Fitting an antibody to Immunity protein 68

The site on Immunity protein 68, from Bacillales, posed a problem of mixed chemistry. Its helices and loops placed acidic and basic side chains among hydrophobic ones, so a binder had to cover nonpolar surface without stranding charges away from water. The binder was an antibody Fv. All structures and binding effects described here were predicted by computation, and none was measured in an experiment.

Target sequence: MMYIERWWGEYIGGTDDTYTLIDYFVNREFESDIPTEINVKNILQDFQLNNTREIKDLRQTKDIYYIIEKEFFQDIGCVINLLMDITAIILECQKNGKVHLTDLAGGIMDKNAVISLKVEKEEMAFLSGVLEDFIHNPLSYDLAEFCPEDDMREIAKACKEIITELNI

Starting Fv: VH: QVQLQESGAEVMKPGASVKISCKATGYSLLGHPMEWMKQRPGGGLEYIGEINLVFGSTYYNEKFKGKATFTADTSSNTAYMQLSSLTSEDSAVYYCARGLFDFEYWGQGTTLTVSS VL: DIELTQSPATLSVTPGDSVSLSCRASQSVEKYLHWYQQKSHEPPRLLIKYADELESGIPSRFSGSGSGTDFTLSINSVETEDFGMYFCGQSDDLPYTFGGGTKLEIK

Folding the sequences together gives this model.
């Protein structure tokens, strides 16, 4: 049972962008008995978010994707979904050390598909800063084009709870 | 060790502008919004607003819109607040502060005196 | 804006007394209520965060309680260094706001 179960699957962890992120995680080789460690810096790089010192308007989504092969890639529809999902998974890994990808999405997965996320101070500060902006201005994000206002405020409240827990 | 060092006290005439600095050490301004507060003599604290360098976005309390302007210089890890069109009502101690939904770290305060 | 009402405005006590300070919010701030101490000519100092979490380096004689709209800061056995102003502040909704303060002074 995931620590983040109380948030995961309704809005955070329950979108098409969540499945894109999980597919990104699954697209690798897993070793038995050892979680695969993934550095959040590399996740951000692979989704074209590799310069956390650059000021960007992340309230809109432009050209956020990862490349599977030459001309095949998967788009992120709302970048804020990706960042919320990554942040929630970081919290899970801080509490339980690891997460099985089946717990994130369900379905049949390789029994060795277990990951842990490693986050550096710079990337954690980037995620925190973006999510704090979202919490203060949820209706300014492109996600609001697809979600009613009450749902956006509920998502923002969940984000606030998650990053508050990470602060401890 | 996180520390916030503000610029020194200022004495200004009405109508002038002043720029208060807040140099952060022990962390990067990029991922942590800088908060600004005002405290008038014998009074409570008022929240002015914040700057979030991830987007270069700012929030200003309505009471301070047009009065305060936030900027920052990431190369020197320093945040700035400019106060414009000064009046005697702007005489106060100004603080920068940092914390995730708390205000764990505070600058030492910058005393601004506006007099004719 | 969320109003924070602190009471009493002044507490006069002798060192060794135990005291409680009240902060009441005009609407729920959940647990996003923090307590600060301020001595003359010094910046505020965070004592209690998120209603009841003791900040690192703060003596254990300080404690906080409450959620929603009613919050209490308790000081068990006041020491001479504890005299000064105490503010509550909320970070549930923008603009963040502070209470008017309680002055803790020697009797």
């Amino acid at each position: 049972m995931m620590y983040i179960e109380r948030w995961w699957g309704e809005y955070i962890g329950g979108t098409d962008d969540t499945y894109t992120l999980i597919d990104y995680f699954v697209n690798r080789e897993f070793e038995s008995d050892i979680p695969t460690e993934i550095n959040v810096k590399n996740i951000l790089q692979d989704f074209q978010l590799n310069n956390t010192r650059e000021i960007k308007d992340l309230r809109q989504t432009k050209d956020i994707y990862y490349i599977i092969e030459k001309e095949f890639f998967q788009d992120i529809g709302c970048v804020i979904n990706l960042l919320m999902d990554i942040t929630a998974i970081i919290l899970e890994c801080q509490k339980n050390g690891k997460v099985h990808l089946t717990d994130l999405a369900g379905g049949i997965m390789d029994k060795n598909a277990v990951i842990s996320l490693k986050v550096e101070k710079e990337e954690m500060a980037f995620l925190s800063g973006v999510l704090e902006d979202f919490i203060h201005n949820p209706l300014s994000y492109d996600l609001a084009e697809f979600c009613p206002e009450d749902d956006m405020r509920e998502i923002a409240k969940a984000c606030k709870e998650i990053i508050t827990e990470l602060n401890i | 060790q996180v520390q916030l060092q503000e610029s020194g006290a200022e004495v200004m005439k009405p109508g002038a502008s002043v720029k208060i600095s807040c140099k952060a050490t022990g962390y990067s301004l990029l991922g942590h919004p800088m908060e600004w507060m005002k405290q008038r003599p014998g009074g409570g604290l008022e929240y002015i607003g914040e700057i979030n360098l991830v987007f270069g976005s700012t929030y200003y309390n309505e009471k301070f819109k047009g009065k305060a302007t936030f900027t920052a210089d990431t190369s020197s890890n320093t945040a700035y607040m400019q106060l414009s069109s000064l009046t005697s009502e702007d005489s106060a101690v100004y603080y920068c502060a940092r914390g995730l939904f708390d205000f764990e770290y505070w600058g030492q305060g910058t005393t601004l005196t506006v007099s004719s | 804006d969320i109003e924070l009402t602190q009471s009493p405005a002044t507490l006069s006590v002798t060192p060794g007394d135990s005291v409680s300070l009240s902060c009441r919010a005009s609407q729920s701030v959940e647990k996003y209520l923090h307590w600060y101490q301020q001595k003359s000519h010094e910046p505020p100092r965070l004592l209690i965060k998120y209603a009841d979490e003791l900040e690192s380096g703060i003596p254990s004689r300080f404690s906080g309680s409450g959620s929603g709209t009613d919050f209490t800061l308790s000081i068990n056995s006041v020491e001479t260094e504890d005299f000064g102003m105490y503010f509550c502040g909320q970070s549930d909704d923008l603009p963040y706001t502070f209470g008017g303060g309680t002055k803790l002074e020697i009797k």

Residues were numbered sequentially along each chain, without an antibody numbering scheme. Each candidate was made from the best design so far, called the parent, and compared with it.

1. Heavy-chain F101R replaced a CDR-H3 phenylalanine that lay against target Lys160 and Ile163. The calculation strongly disfavored it. No reliable bound arrangement emerged, but the likely cost was trading a hydrophobic ring for a positive charge beside a lysine. The starting design remained the parent.

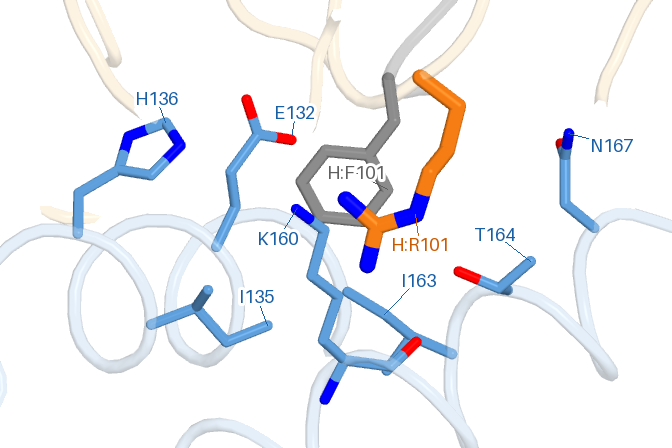
Heavy-chain F101R is overlaid on the parent's pose near target Lys160 and Ile163, with the old side chain gray, the new one orange and target residues blue. In every panel, a dashed line is a polar contact in that particular model; the text follows the consensus of the predictions, so the two can differ.

2. Heavy-chain F101W enlarged the same ring, while light-chain D92H changed a CDR-L3 residue whose backbone hydrogen-bonded to target Lys160. The pair was expected to hurt and was dropped. Trp101 touched target Ile135, Lys160 and Thr164 but no longer Ile163, and His92 kept the backbone bond. Either an altered ring fit or the loss of negative charge near the lysine could have been responsible.

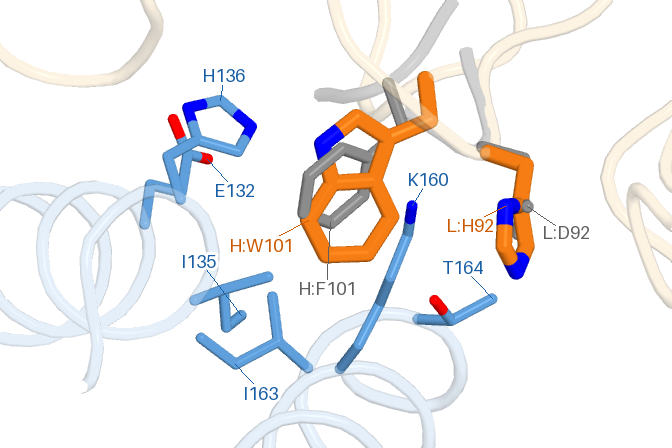
Heavy-chain F101W and light-chain D92H are shown with target Ile135, Lys160, Ile163 and Thr164.

3. Heavy-chain F101E and light-chain Y32G replaced aromatic residues that both rested on target Lys160. This candidate was heavily disfavored and set aside. It could not be placed on the target with confidence. Although glutamate can pair with lysine, that possibility apparently did not make up for removing both rings.

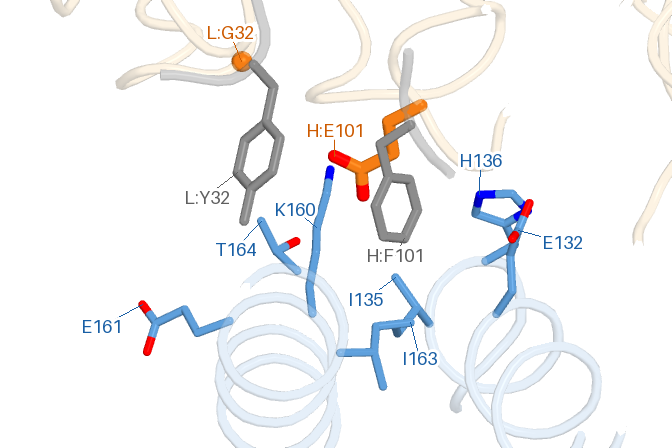
Heavy-chain F101E and light-chain Y32G are overlaid on the parent's pose near target Lys160, Glu161 and Ile163.

4. Heavy-chain P33T changed a CDR-H1 proline touching target Glu132, and heavy-chain L53P changed a CDR-H2 leucine with no steady partner. The predicted effect was about neutral, so the parent stayed. Thr33 added a hydrogen bond to Glu132 and Pro53 grazed target Ile55, while heavy-chain Val54 lost contact with target Phe126. Gains and losses may have cancelled.

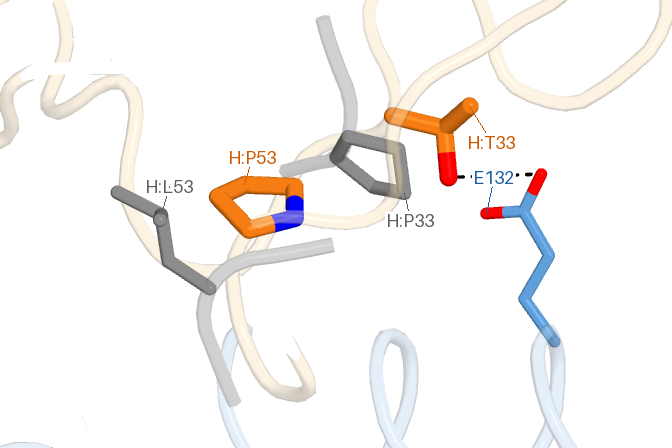
Heavy-chain P33T and L53P are shown with target Glu132.

5. Heavy-chain F55R altered a CDR-H2 ring set among target Lys56, Leu58, Val130 and Asp133, and light-chain Y32N altered the CDR-L1 tyrosine on target Lys160. Together they were expected to hurt badly, and neither was kept. With no dependable complex to inspect, lost aromatic packing was a plausible cause at either position.

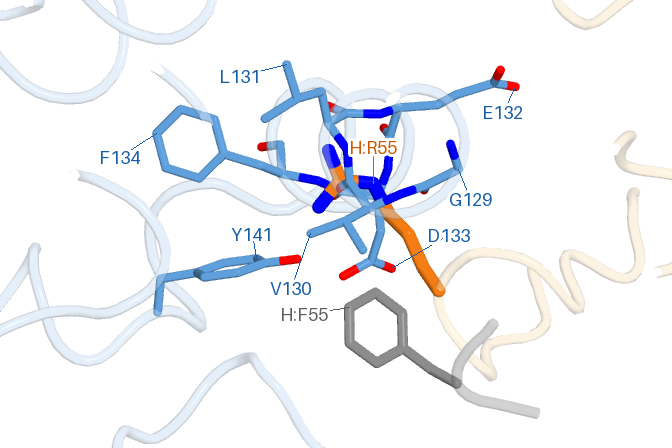
Heavy-chain F55R is overlaid on the parent's pose near target Val130, Asp133 and Tyr141.

6. Heavy-chain F101T put a small, uncharged residue in place of the ring on target Lys160 and Ile163. It was strongly disfavored by the calculation and discarded. The binding geometry was again uncertain. Because threonine carries no charge, the result suggested that losing the ring was costly in itself.

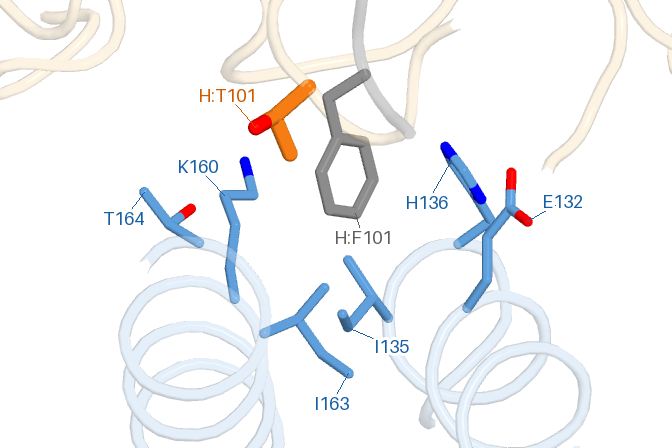
Heavy-chain F101T is shown with target Ile135, Lys160 and Ile163.

7. Heavy-chain N52D and light-chain Y96P changed residues that hydrogen-bonded to the target, at the Gly129 backbone and His136 respectively. The calculation disfavored this candidate by a wide margin, leaving the parent in place. No trustworthy pose resulted. Aspartate cannot donate a hydrogen bond as asparagine does, and proline lacks tyrosine's hydroxyl, so either interaction may have been lost.

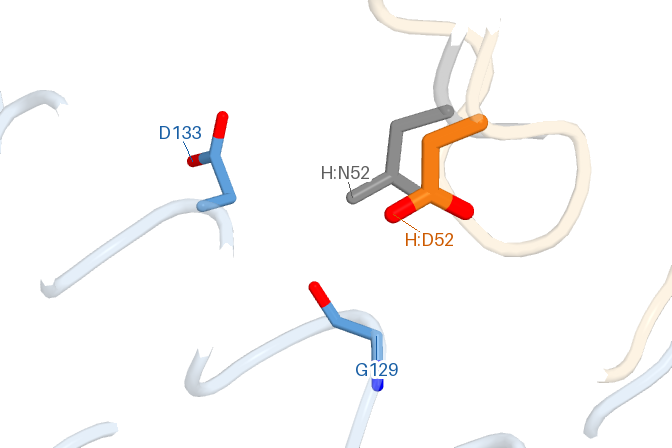
Heavy-chain N52D is overlaid on the parent's pose beside target Gly129 and Asp133.

8. Heavy-chain F55Y added a hydroxyl to the ring by target Leu58 and Val130. Light-chain E30L replaced a glutamate that formed a salt bridge with target Lys157 but also sat near target Glu161. The pair was expected to hurt greatly and was dropped. Tyr55 hydrogen-bonded to target Tyr141 and the Leu58 backbone but left Lys56 and Val130, while Leu30 only brushed Lys157. The new bonds apparently did not repay the lost packing or charge pairing.

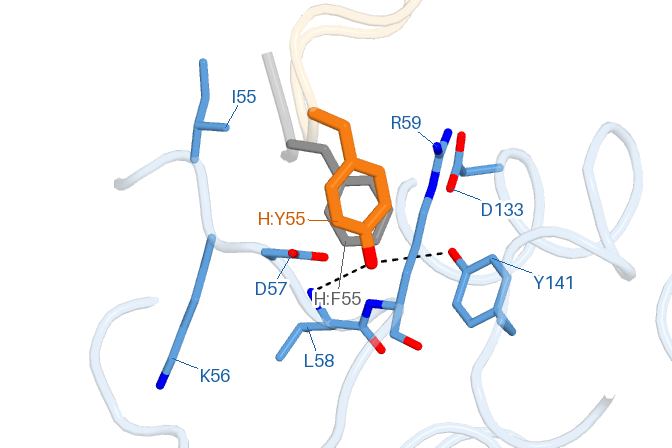
Heavy-chain F55Y is shown with target Asp57, Leu58, Arg59, Asp133 and Tyr141.

9. Heavy-chain S28D placed an acid at a CDR-H1 position with no stable target contact, and light-chain E30D shortened the acid paired with target Lys157. This candidate was favored by the calculation and became the parent. Asp28 formed a salt bridge with target Arg53, whereas Asp30 lost its bridge and stayed near target Glu161. The new charge pair was a plausible source of the gain, though the mutations were not tested separately.

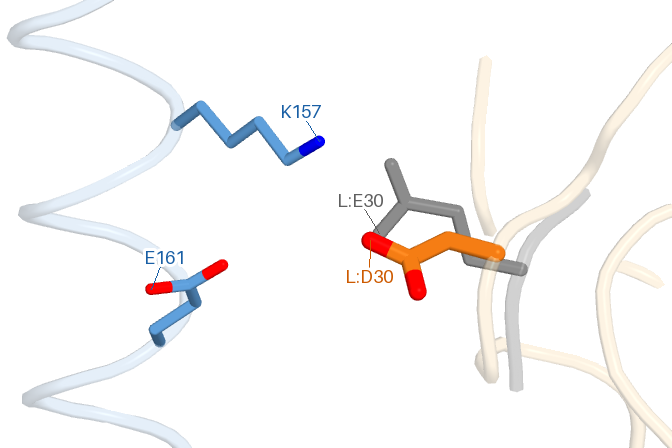
Light-chain E30D is shown with target Lys157 and Glu161.

10. Heavy-chain P33T, at the proline on target Glu132, was combined with light-chain Y32H, at the tyrosine on target Lys160. The combination was strongly disfavored and not carried forward. Thr33 again hydrogen-bonded to Glu132, and His32 still touched Lys160, so the contacts did not explain the drop. The neutral result of candidate 4 cast suspicion on the tyrosine's replacement without isolating it.

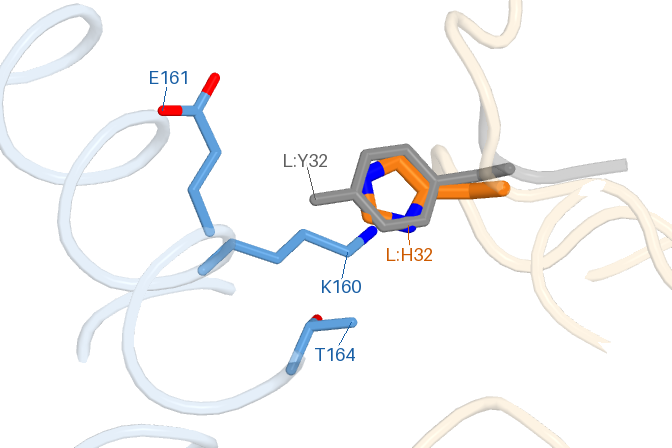
Light-chain Y32H is shown with target Lys160, Glu161 and Thr164.

11. Heavy-chain H32F exchanged a CDR-H1 histidine touching target Ala125 for a nonpolar ring. It was expected to help greatly and gave the new parent. Phe32 itself made no steady target contact. Elsewhere, heavy-chain Asn52 gained a hydrogen bond to target Glu132 and heavy-chain Phe101 reached target Ile135 and Thr164, although heavy-chain Glu50 lost its bond to target His136. The benefit was probably indirect, perhaps through repacking of the neighboring loops.

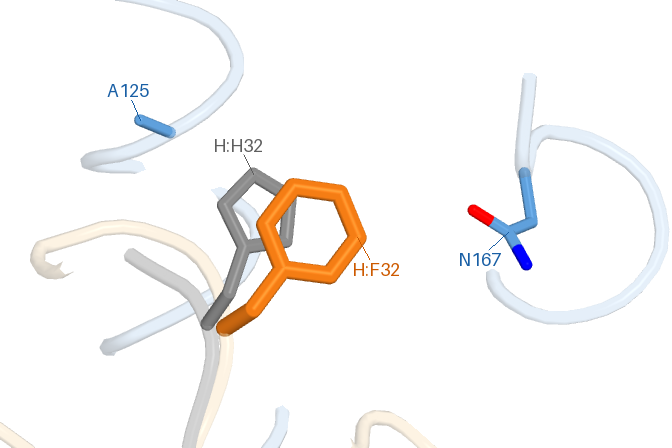
Heavy-chain H32F is shown with target Ala125 and Asn167.

12. Heavy-chain N52L removed the amide bonded to target Gly129 and Glu132, and heavy-chain L100Y enlarged a CDR-H3 leucine against target Glu132 and Ile163. The calculation heavily disfavored the pair, and the parent stood. Leu52 made only packing contacts. Tyr100 reached target Ser128 and Ile168 and bonded to the Ile163 backbone, while heavy-chain Glu50 regained its bond to target His136. Covering acidic groups without a polar partner, or accommodating the bulkier ring, may have outweighed those gains.

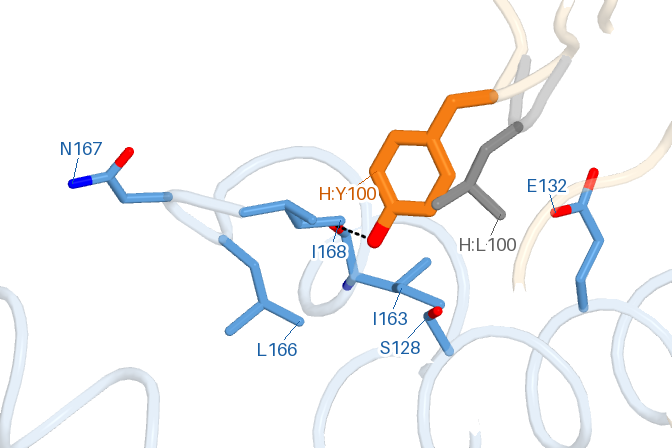
Heavy-chain L100Y is shown with target Ser128, Glu132, Ile163 and Ile168.

13. Heavy-chain V54L lengthened a CDR-H2 side chain resting on target Gly129, and light-chain E55V changed a CDR-L2 residue without a lasting target contact. The candidate was favored, and both mutations passed into the parent. Leu54 spanned target Phe126, Gly129 and Val130, and heavy-chain Asp28 picked up target Ala125. Heavy-chain Glu35 no longer lay near the like-charged target Glu132, though some packing by heavy-chain Phe55 and Phe101 was lost. Leucine may have better filled the space over the glycine. Light-chain Val55 made no steady contact but could have contributed indirectly.

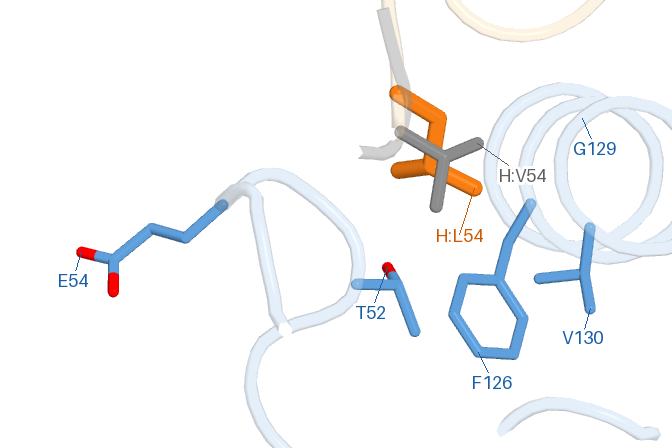
Heavy-chain V54L is shown with target Phe126, Gly129 and Val130.

14. Heavy-chain L54E put a charge where leucine covered target Phe126, Gly129 and Val130, and light-chain S91G changed a residue whose backbone bonded to target Lys160. Expected to hurt severely, the pair was discarded. Gly91 kept its bond, but Glu54 touched only target Ala125 and Phe126, and heavy-chain Asp28 and Leu30 both lost target Arg53. A carboxylate probably suited this nonpolar patch poorly, although glycine's flexibility may also have mattered.

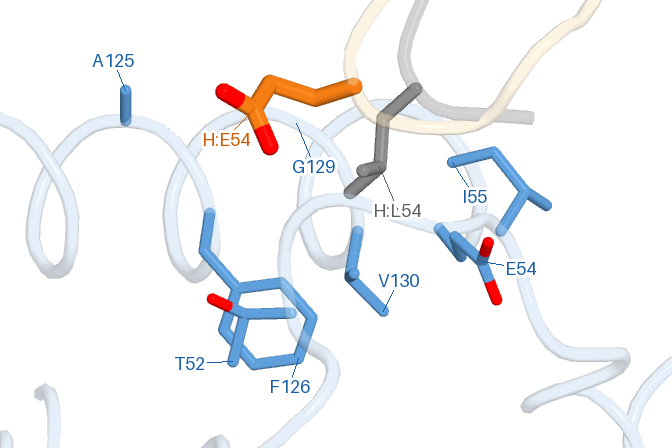
Heavy-chain L54E is shown with target Ala125, Phe126, Gly129 and Val130.

15. Heavy-chain F32P replaced a ring that in this parent touched target Ile168, and heavy-chain L54V shortened the leucine over target Phe126, Gly129 and Val130. The calculation strongly disfavored them, and neither was retained. Pro32 scarcely reached target Ser128, Val54 lost Val130, and heavy-chain Phe101 lost target Ile163. Reduced bulk or a proline-induced change in loop shape could have explained the result.

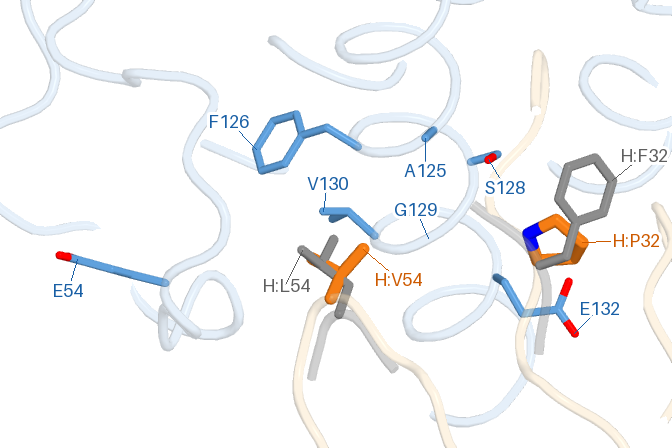
Heavy-chain F32P and L54V are shown with target Phe126, Ser128, Gly129 and Val130.

16. Heavy-chain L53F enlarged a leucine that had no consistent contact with the target. The calculation found little difference, and the parent was kept. Phe53 merely skimmed target Ile55, suggesting that this position lay at the margin of the interface.

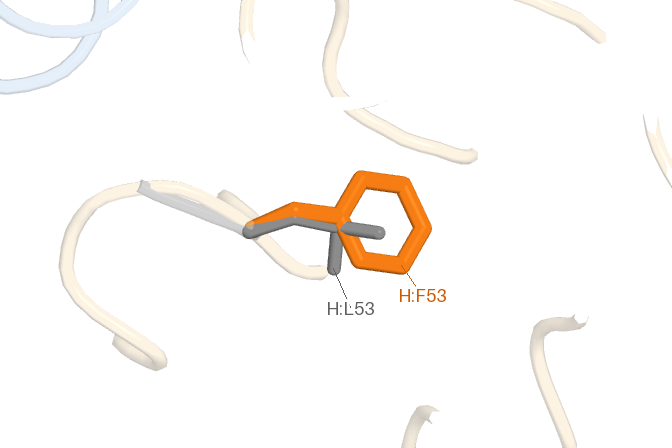
Heavy-chain L53F is shown with no target residue close enough to be drawn.

The best design overall was candidate 13, which carried heavy-chain S28D, H32F and V54L with light-chain E30D and E55V. The calculation strongly favored it over the starting design, and its interface was predicted with confidence.

Final Fv: VH: QVQLQESGAEVMKPGASVKISCKATGYDLLGFPMEWMKQRPGGGLEYIGEINLLFGSTYYNEKFKGKATFTADTSSNTAYMQLSSLTSEDSAVYYCARGLFDFEYWGQGTTLTVSS VL: DIELTQSPATLSVTPGDSVSLSCRASQSVDKYLHWYQQKSHEPPRLLIKYADELVSGIPSRFSGSGSGTDFTLSINSVETEDFGMYFCGQSDDLPYTFGGGTKLEIK

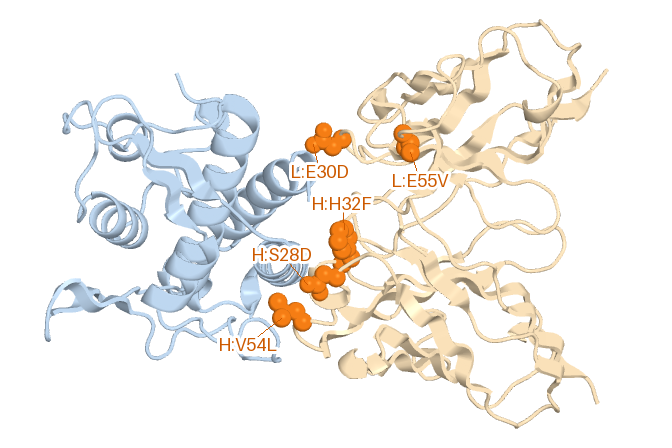
The whole final complex is shown with the target pale blue, the binder pale orange and the side chains that differ from the start as orange spheres.

Against this target, the predictions favored well-fitted hydrophobic side chains supported by specific polar contacts. The clearest evidence was for phenylalanine at two heavy-chain positions: 101, against target Ile135, Lys160, Ile163 and Thr164, and 32, where it seemed to act largely through its neighbors. Paired mutations gave less direct support for heavy-chain Leu54 over target Phe126, Gly129 and Val130, and for heavy-chain Phe55 against target Val130 and Asp133. They likewise supported a hydrogen-bond donor at heavy-chain Asn52 and an acid at heavy-chain position 28 facing target Arg53.

The favored designs also kept light-chain Tyr32 on target Lys160, the backbone bonds from light-chain Ser91 and Asp92 to that lysine, and light-chain Tyr96 on target His136. Heavy-chain position 53 appeared tolerant. The predictions argued against replacing interface rings with small or charged residues and against putting charge on the nonpolar patch. Extra hydrogen bonds did not improve candidates that gave up existing packing or polar partners along the way.